A binder for this site on the prolyl-tRNA synthetase associated domain-containing protein from Bacteroidota has to cover a chemically mixed surface. Hydrophobic side chains on helices and strands lie among acidic groups and glycine-containing loops. Covering the former is usually favorable, while covering the latter means displacing water from polar atoms that then need new partners.

Target sequence: MNREENRKQVLNKLKELSISYEIYEHPPLDTIAIAQEYWKNIDATHCKNLFFRNHKGNRHYLCIIKDTTPFNLKPLEKQLKQGKLSFGSEKRLEKYLGVKPGSVSPFGLINDIDHHVHLFIDKQLKDSEKVSYHPNDNTASVVISFNNLIKFIKTMGNSYEFIDPTKEID

Starting nanobody (VHH): QVQLVESGGGLVQAGGSLRLSCVVSGSTSNYVAKGWYRQAPGKQRELVAAIMRDGSTFYVDSVKGRFTISKDNAKKTVYLQMNSLKPEDTADYFCNLSGYPDYPLEVWGQGTQVTVSS

Modelled complex:
Amino acid sequence: MNREENRKQVLNKLKELSISYEIYEHPPLDTIAIAQEYWKNIDATHCKNLFFRNHKGNRHYLCIIKDTTPFNLKPLEKQLKQGKLSFGSEKRLEKYLGVKPGSVSPFGLINDIDHHVHLFIDKQLKDSEKVSYHPNDNTASVVISFNNLIKFIKTMGNSYEFIDPTKEID
Amino acid sequence: QVQLVESGGGLVQAGGSLRLSCVVSGSTSNYVAKGWYRQAPGKQRELVAAIMRDGSTFYVDSVKGRFTISKDNAKKTVYLQMNSLKPEDTADYFCNLSGYPDYPLEVWGQGTQVTVSS
Repeated sequence: MNREENRKQVLNKLKELSISYEIYEHPPLDTIAIAQEYWKNIDATHCKNLFFRNHKGNRHYLCIIKDTTPFNLKPLEKQLKQGKLSFGSEKRLEKYLGVKPGSVSPFGLINDIDHHVHLFIDKQLKDSEKVSYHPNDNTASVVISFNNLIKFIKTMGNSYEFIDPTKEID
Repeated sequence: QVQLVESGGGLVQAGGSLRLSCVVSGSTSNYVAKGWYRQAPGKQRELVAAIMRDGSTFYVDSVKGRFTISKDNAKKTVYLQMNSLKPEDTADYFCNLSGYPDYPLEVWGQGTQVTVSS
């Protein structure tokens, strides 16, 4: 599915669920540093959306972390208690979330028909009024309320739990 | 293993120019952008410019029109041409390789100091 079709599918789903959103267009946000330069103009909490698999490759996870939290795999791995983790391949991203590298998003759950992906959500996001994610297309950012993010996840039917990624960083 | 080695820093008068170089060794296949960052004393490290694999470029507003990022794939080198330098450009300049936000691997060089005197 191409970038434009991915975006359209996400926006249509949000309308079906009566989820209010704002949308901002921009060039592809290819790195966190470039993204943060554009995010300065978008009043919302921004995130890293990390897609992992377990060692066996039979479980997959989407870890949603506030953008300013430094990423370190080993402390995160210990906290998540899923054993050894690897980033999911481009093929796994397409299979389970229907997205390309660079466009990973909780909105990819619309493509997870079997509710296979488990979410780990940074508990700091509970303090946010609004959160921002790509609509499965890294040339746009969609802003919704945090409560509507949780509504979306519940409606998609995927399991989730909150984590504190700041506990084991240092 | 990937290594980045910067050179070309130094002392220059305001209005002057410098060209920074960053030689990259090792495989870069996991990274989508090559960039220059800077850090002034007591400040956070900040992005200055980046060049993506497809050749497209990004600049922060404070350097647009004055700085140019480029690359030479044959020499495995990334350049930052800095013109019309100002005292506020004084910083340690670091070369960086970066992946996508959803695959946030980074590699950093050791840095090269640029001092712009008034």

Residues are numbered sequentially along each chain, not by an antibody scheme. All structures and binding effects described here are computed predictions, not experimental measurements. Each mutant is made from, and compared with, the best design so far, called the baseline.

## Mutant 1: F58I

Problem: The binder's Phe58, in CDR2, rests against the target's helical residues Ile34, Glu37 and Tyr38. What happens when F58I swaps the ring for a branched aliphatic side chain?

Solution: The result is a large predicted loss, and the baseline stays. Ile58 keeps no stable contact, and the binder's framework residues Leu47 and Val60 lose the target's Ala33 and Glu37, respectively. Hydrophobicity alone seems insufficient here.

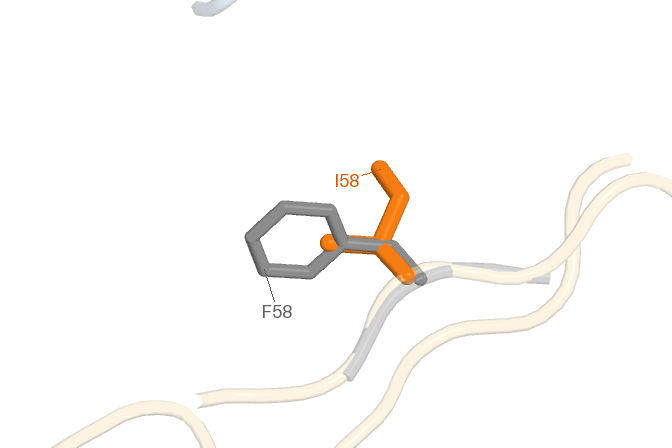
F58I, with the old binder laid onto the new pose, the old side chain gray and the new one orange; target residues, blue in these close-ups, are too distant to be drawn. Dashes in these pictures mark polar contacts in a single prediction; a bond that most other predictions lack is treated as absent in the text.

## Mutant 2: F58L

Problem: Leucine branches farther from the backbone, as phenylalanine does. Can F58L stand in for the ring against the target's Ile34, Glu37 and Tyr38?

Solution: Predicted binding is greatly reduced, so Phe58 remains. Leu58 only grazes Ile34, while the binder's Leu47 and Met52 lose the target's Ala33 and Asp30, respectively. Leucine probably lacks the reach and flat face to span all three residues.

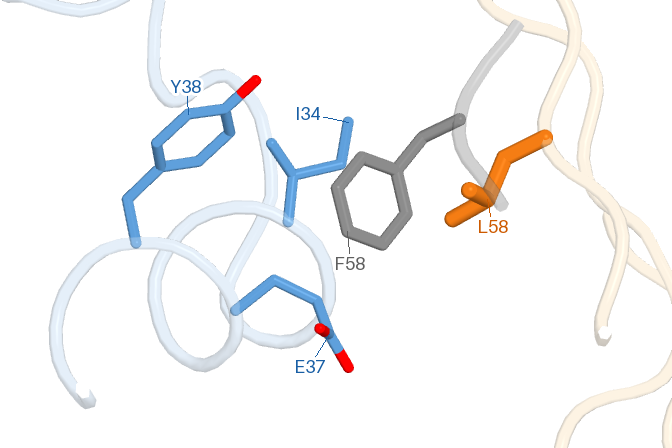
F58L beside the target's Ile34, Glu37 and Tyr38.

## Mutant 3: Y103Q

Problem: In CDR3, the binder's Tyr103 lies against Phe87 on a target strand. How does Y103Q, which trades this aromatic pairing for a flexible amide, fare?

Solution: The mutation is predicted to be beneficial and enters the baseline. Gln103 still meets Phe87, so the contacts do not explain the gain. A slimmer side chain may simply fit more easily.

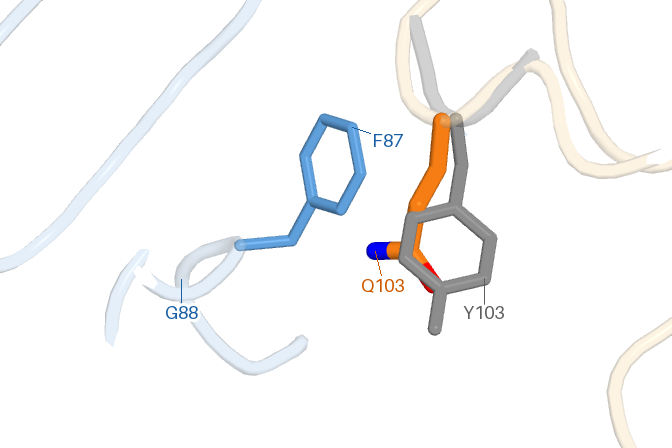
Y103Q with the target's Phe87 and Gly88.

## Mutant 4: S98E

Problem: The binder's Ser98, in CDR3, touches the target's loop residue Thr31. What follows when S98E puts a longer, negatively charged side chain there?

Solution: This mutant is predicted to bind more weakly and is set aside. Glu98 retains the Thr31 contact and adds none. Its carboxylate may pay for leaving water without finding a partner, next to a loop that already carries the target's Asp30.

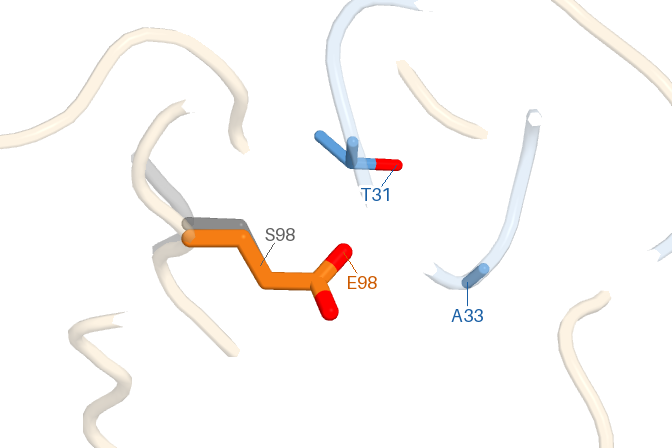
S98E with the target's Thr31 and Ala33.

## Mutant 5: F58Y

Problem: F58Y adds a hydroxyl to the binder ring that covers the target's Ile34, Glu37 and Tyr38. What does one extra oxygen do?

Solution: It brings a predicted loss, though a smaller one than the aliphatic replacements did, and Phe58 is kept. Tyr58 touches all three residues, supporting the idea that a ring supplies the fit. The hydroxyl gains no hydrogen bond to the target and may be costly to accommodate.

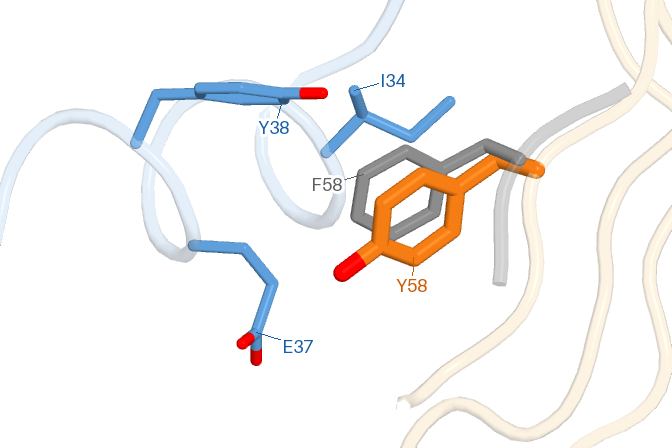
F58Y against the target's Ile34, Glu37 and Tyr38.

## Mutant 6: V32P

Problem: The binder's Val32, in CDR1, contacts the target's Asp30. V32P is similar in size but constrains the backbone, so how does binding respond?

Solution: Predicted binding is reduced, and valine stays. Pro32 still reaches Asp30, but the binder's Leu47 loses the target's Ile34, and its Val60 loses the target's Glu37. Proline may reshape CDR1 enough to shift the framework against the helix.

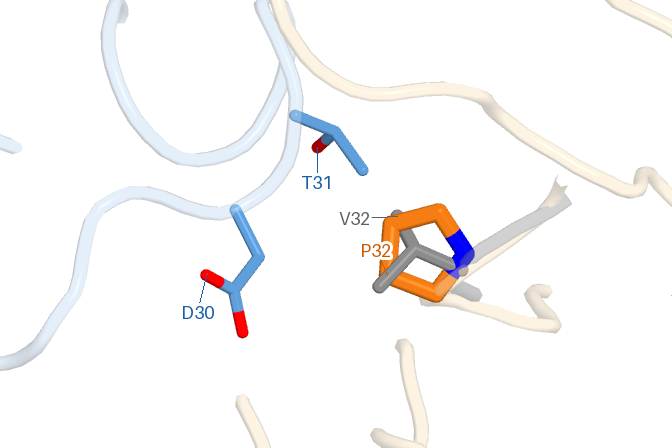
V32P near the target's Asp30 and Thr31.

## Mutant 7: F58V

Problem: F58V places a compact hydrophobic side chain where the binder's ring meets the target's Ile34, Glu37 and Tyr38. What is the effect?

Solution: The mutation is predicted to be strongly deleterious and is dropped. Val58 makes only a glancing contact with Ile34. The binder's Asp102 gains hydrogen bonds to the backbone of the target's Ser103 and Val104, but these apparently cannot repay the missing ring.

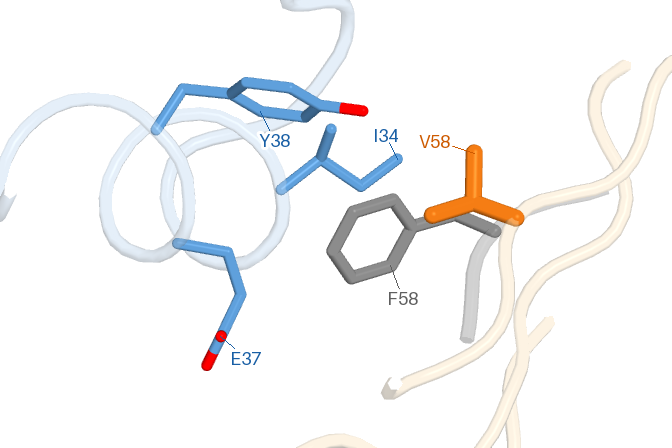
F58V with the target's Ile34, Glu37 and Tyr38.

## Mutant 8: V32Y

Problem: V32Y replaces the binder's small valine, which touches the target's Asp30, with a large ring capable of hydrogen bonding. How does that change the interaction?

Solution: The mutant is predicted to bind far more weakly, leaving the baseline as it was. Tyr32 has no lasting target contact, although the binder's Asp102 again bonds to the backbone of the target's Ser103 and Val104. Together with the proline result, this suggests that valine helps shape CDR1 in a way neither replacement reproduces.

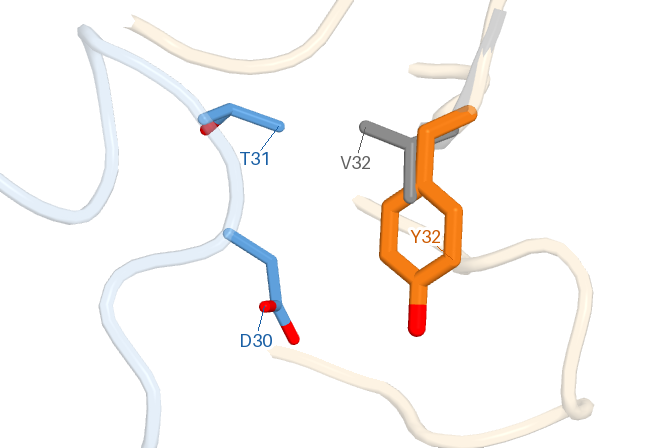
V32Y with the target's Asp30 and Thr31.

## Mutant 9: F58G

Problem: F58G removes the binder side chain that contacts the target's Ile34, Glu37 and Tyr38, and frees the backbone. How does the interface respond?

Solution: A large predicted loss follows, and Phe58 is retained. Gly58 holds no consistent contact. The binder's Tyr37 and Leu47 both lose the target's Ala33, and Leu47 also loses Ile34. The ring probably helps seat the neighboring framework on this helix.

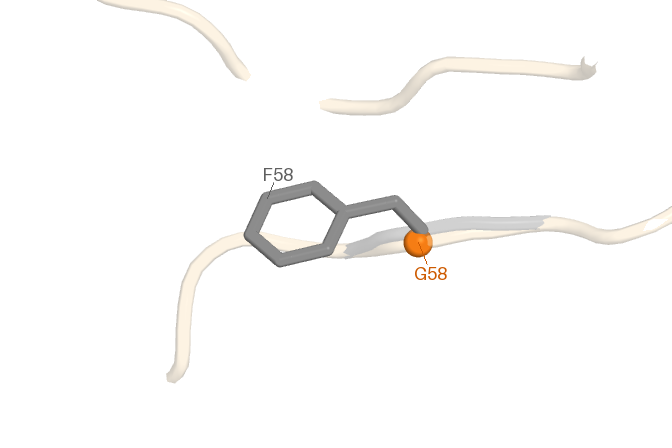
F58G, with the old binder laid onto the new pose and no target residue near enough to be drawn.

## Mutant 10: Q103D

Problem: The baseline's Gln103 sits against the target's Phe87. What happens when Q103D makes it shorter and acidic?

Solution: Predicted binding is reduced, so glutamine carries forward. Asp103 still touches Phe87. Since tyrosine, glutamine and aspartate all make this contact, its chemistry is the likelier distinction: a carboxylate is a poorer neighbor for a nonpolar ring than a neutral amide is.

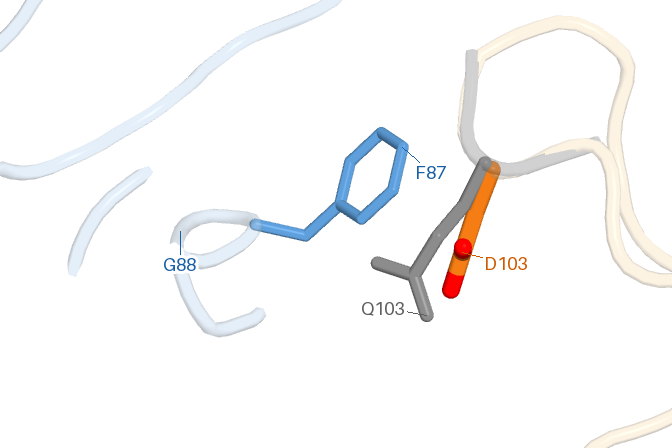
Q103D beside the target's Phe87 and Gly88.

## Mutant 11: P101R

Problem: The binder's Pro101, in CDR3, lies along the target's Asp30, Thr31 and Ile32. What does the long, positively charged side chain of P101R do here?

Solution: The mutation is predicted to be deleterious and is not kept. Yet Arg101 retains those contacts and adds the target's Trp39, Gly102 and His134. It forms a backbone-to-backbone hydrogen bond with Asp30, and further bonds to His134 and the target's Cys47 backbone. The binder's Gln103 also bonds to the target's Gly88 backbone. These additions do not explain the loss, but burying a charge may cost more than they return.

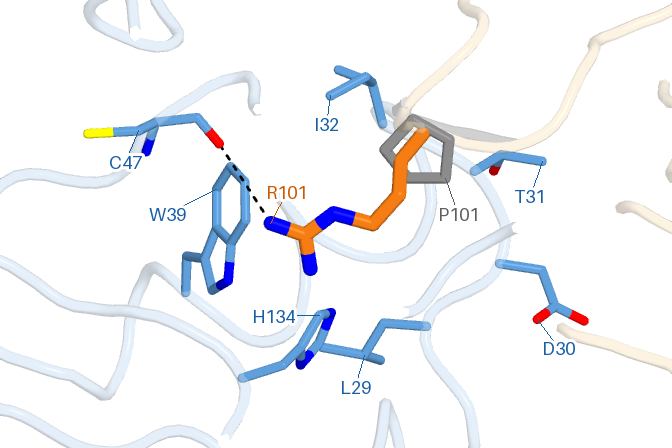
P101R among the target's Leu29, Asp30, Thr31, Ile32, Trp39, Cys47 and His134.

## Mutant 12: D102M

Problem: The binder's Asp102, in CDR3, hydrogen bonds to the backbone of the target's Gly102 and touches both that residue and Val104. How does the nonpolar D102M compare?

Solution: It gives a predicted loss, and aspartate stays. Met102 contacts the target's Pro101 and Val104, but the hydrogen bond is gone. This loop appears to prefer a polar partner for its backbone over added hydrophobic surface.

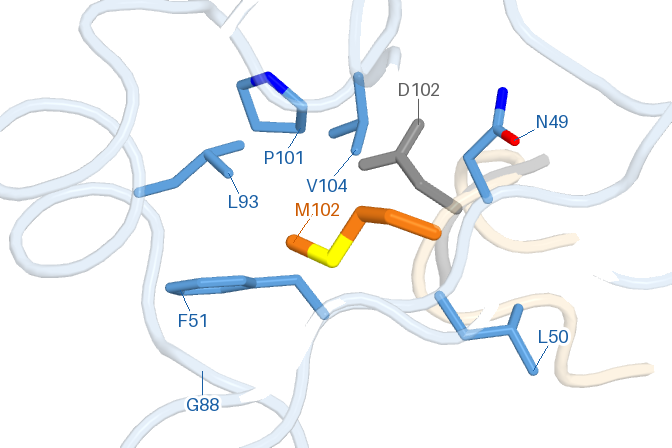
D102M with the target's Asn49, Leu50, Phe51, Gly88, Leu93, Pro101 and Val104.

## Mutant 13: Y100R

Problem: The binder's Tyr100, in CDR3, touches the target's Asp30, Pro101 and Gly102. What comes of exchanging its ring for a flexible cation in Y100R?

Solution: Predicted binding is improved, and Arg100 joins Gln103 in the baseline. Arg100 touches only the target's Pro101, with no salt bridge to Asp30, and the binder's Asp102 no longer packs against the target's Gly102. The thinner contacts do not account for the gain; perhaps the tyrosine was an awkward fit.

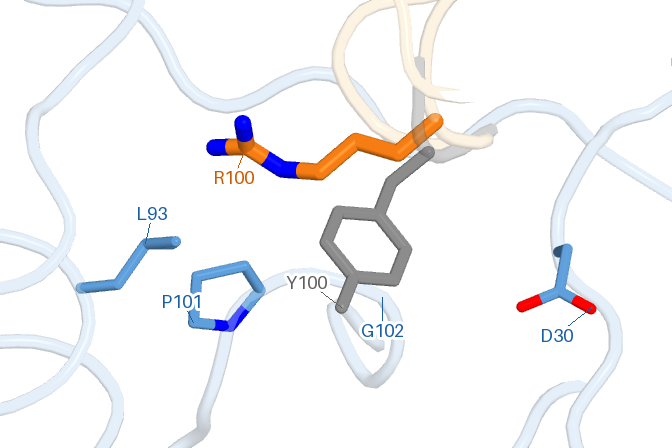
Y100R with the target's Asp30, Leu93, Pro101 and Gly102.

## Mutant 14: R100P

Problem: The baseline's Arg100 leans on the target's Pro101. What happens when R100P removes both its length and its charge?

Solution: The mutation is predicted to be roughly neutral, and the baseline keeps arginine. Pro100 merely brushes the target's Asp30. Because such different residues perform alike, the earlier gain probably owes more to removing tyrosine than to adding a charge.

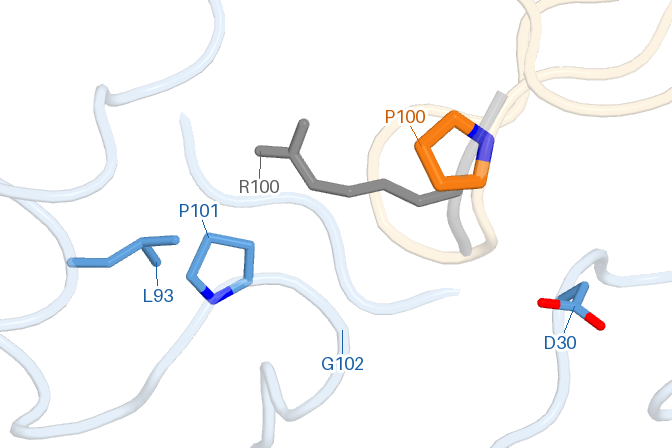
R100P with the target's Asp30, Leu93, Pro101 and Gly102.

## Mutant 15: P101I

Problem: P101I puts an uncharged, branched side chain where the binder's proline meets the target's Asp30, Thr31 and Ile32. How does it fare?

Solution: Predicted binding is essentially unchanged, and proline stays. Ile101 forms a backbone-to-backbone hydrogen bond with Asp30 and touches the target's Thr31, Ile32, Trp39 and Gly102. The binder's Asp102 also regains its packing against the target's Gly102. This position seems to tolerate a nonpolar replacement better than arginine, although the extra contacts bring no clear benefit.

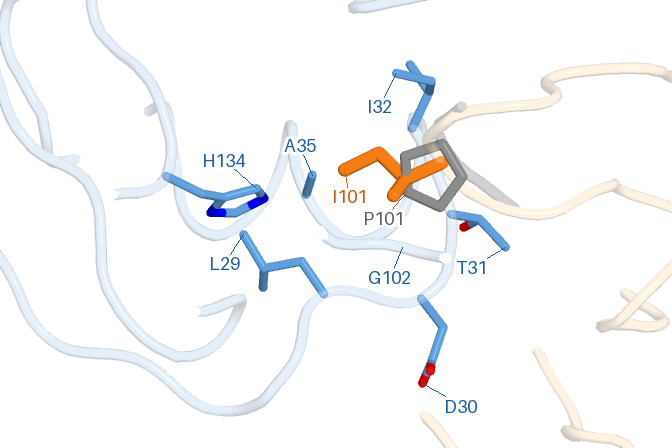
P101I among the target's Leu29, Asp30, Thr31, Ile32, Ala35, Gly102 and His134.

## What the target asks of a binder

The best design carries Y103Q and Y100R. It shows a large predicted gain over the starting nanobody, and its interface is modelled with confidence.

Final sequence: QVQLVESGGGLVQAGGSLRLSCVVSGSTSNYVAKGWYRQAPGKQRELVAAIMRDGSTFYVDSVKGRFTISKDNAKKTVYLQMNSLKPEDTADYFCNLSGRPDQPLEVWGQGTQVTVSS

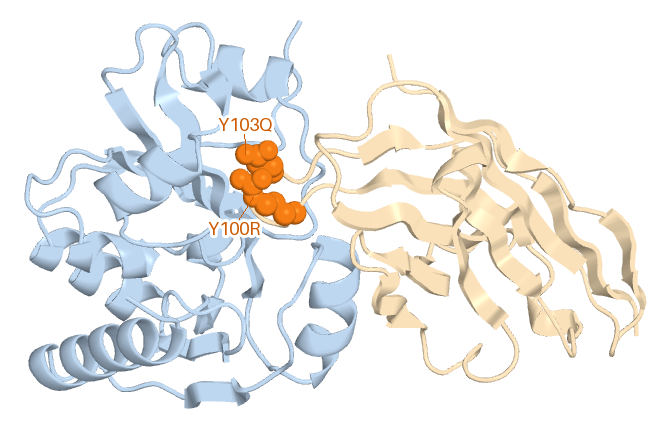
The final complex, with the target pale blue, the binder pale orange and the side chains that differ from the start shown as orange spheres.

The predictions favor an unsubstituted aromatic ring at binder position 58, spanning the target's Ile34, Glu37 and Tyr38. The binder's Tyr37, Leu47, Met52 and Val60 complete the cover of this helix. In CDR3, they favor Asp102 as a partner for the target's Gly102 backbone, a small Ser98 beside the target's Thr31, and a nonpolar proline or isoleucine at binder position 101.

Beside the target's Phe87, neutral glutamine is the preferred residue tried at binder position 103. The binder's Pro104 covers the target's Leu50 and Phe71, and its Leu105 also meets Phe87, though neither was varied. Binder position 100 accepts arginine or proline, and Val32 is best retained even though it makes no steady contact in the final model.

The predictions argue against aliphatic residues or glycine at binder position 58, tyrosine at 32, 58, 100 or 103, proline at 32, acids at 98 or 103, arginine at 101 and methionine at 102. More contacts alone do not make a design better here: the models appear to reward keeping the helix covered and matching each CDR3 side chain to its surroundings.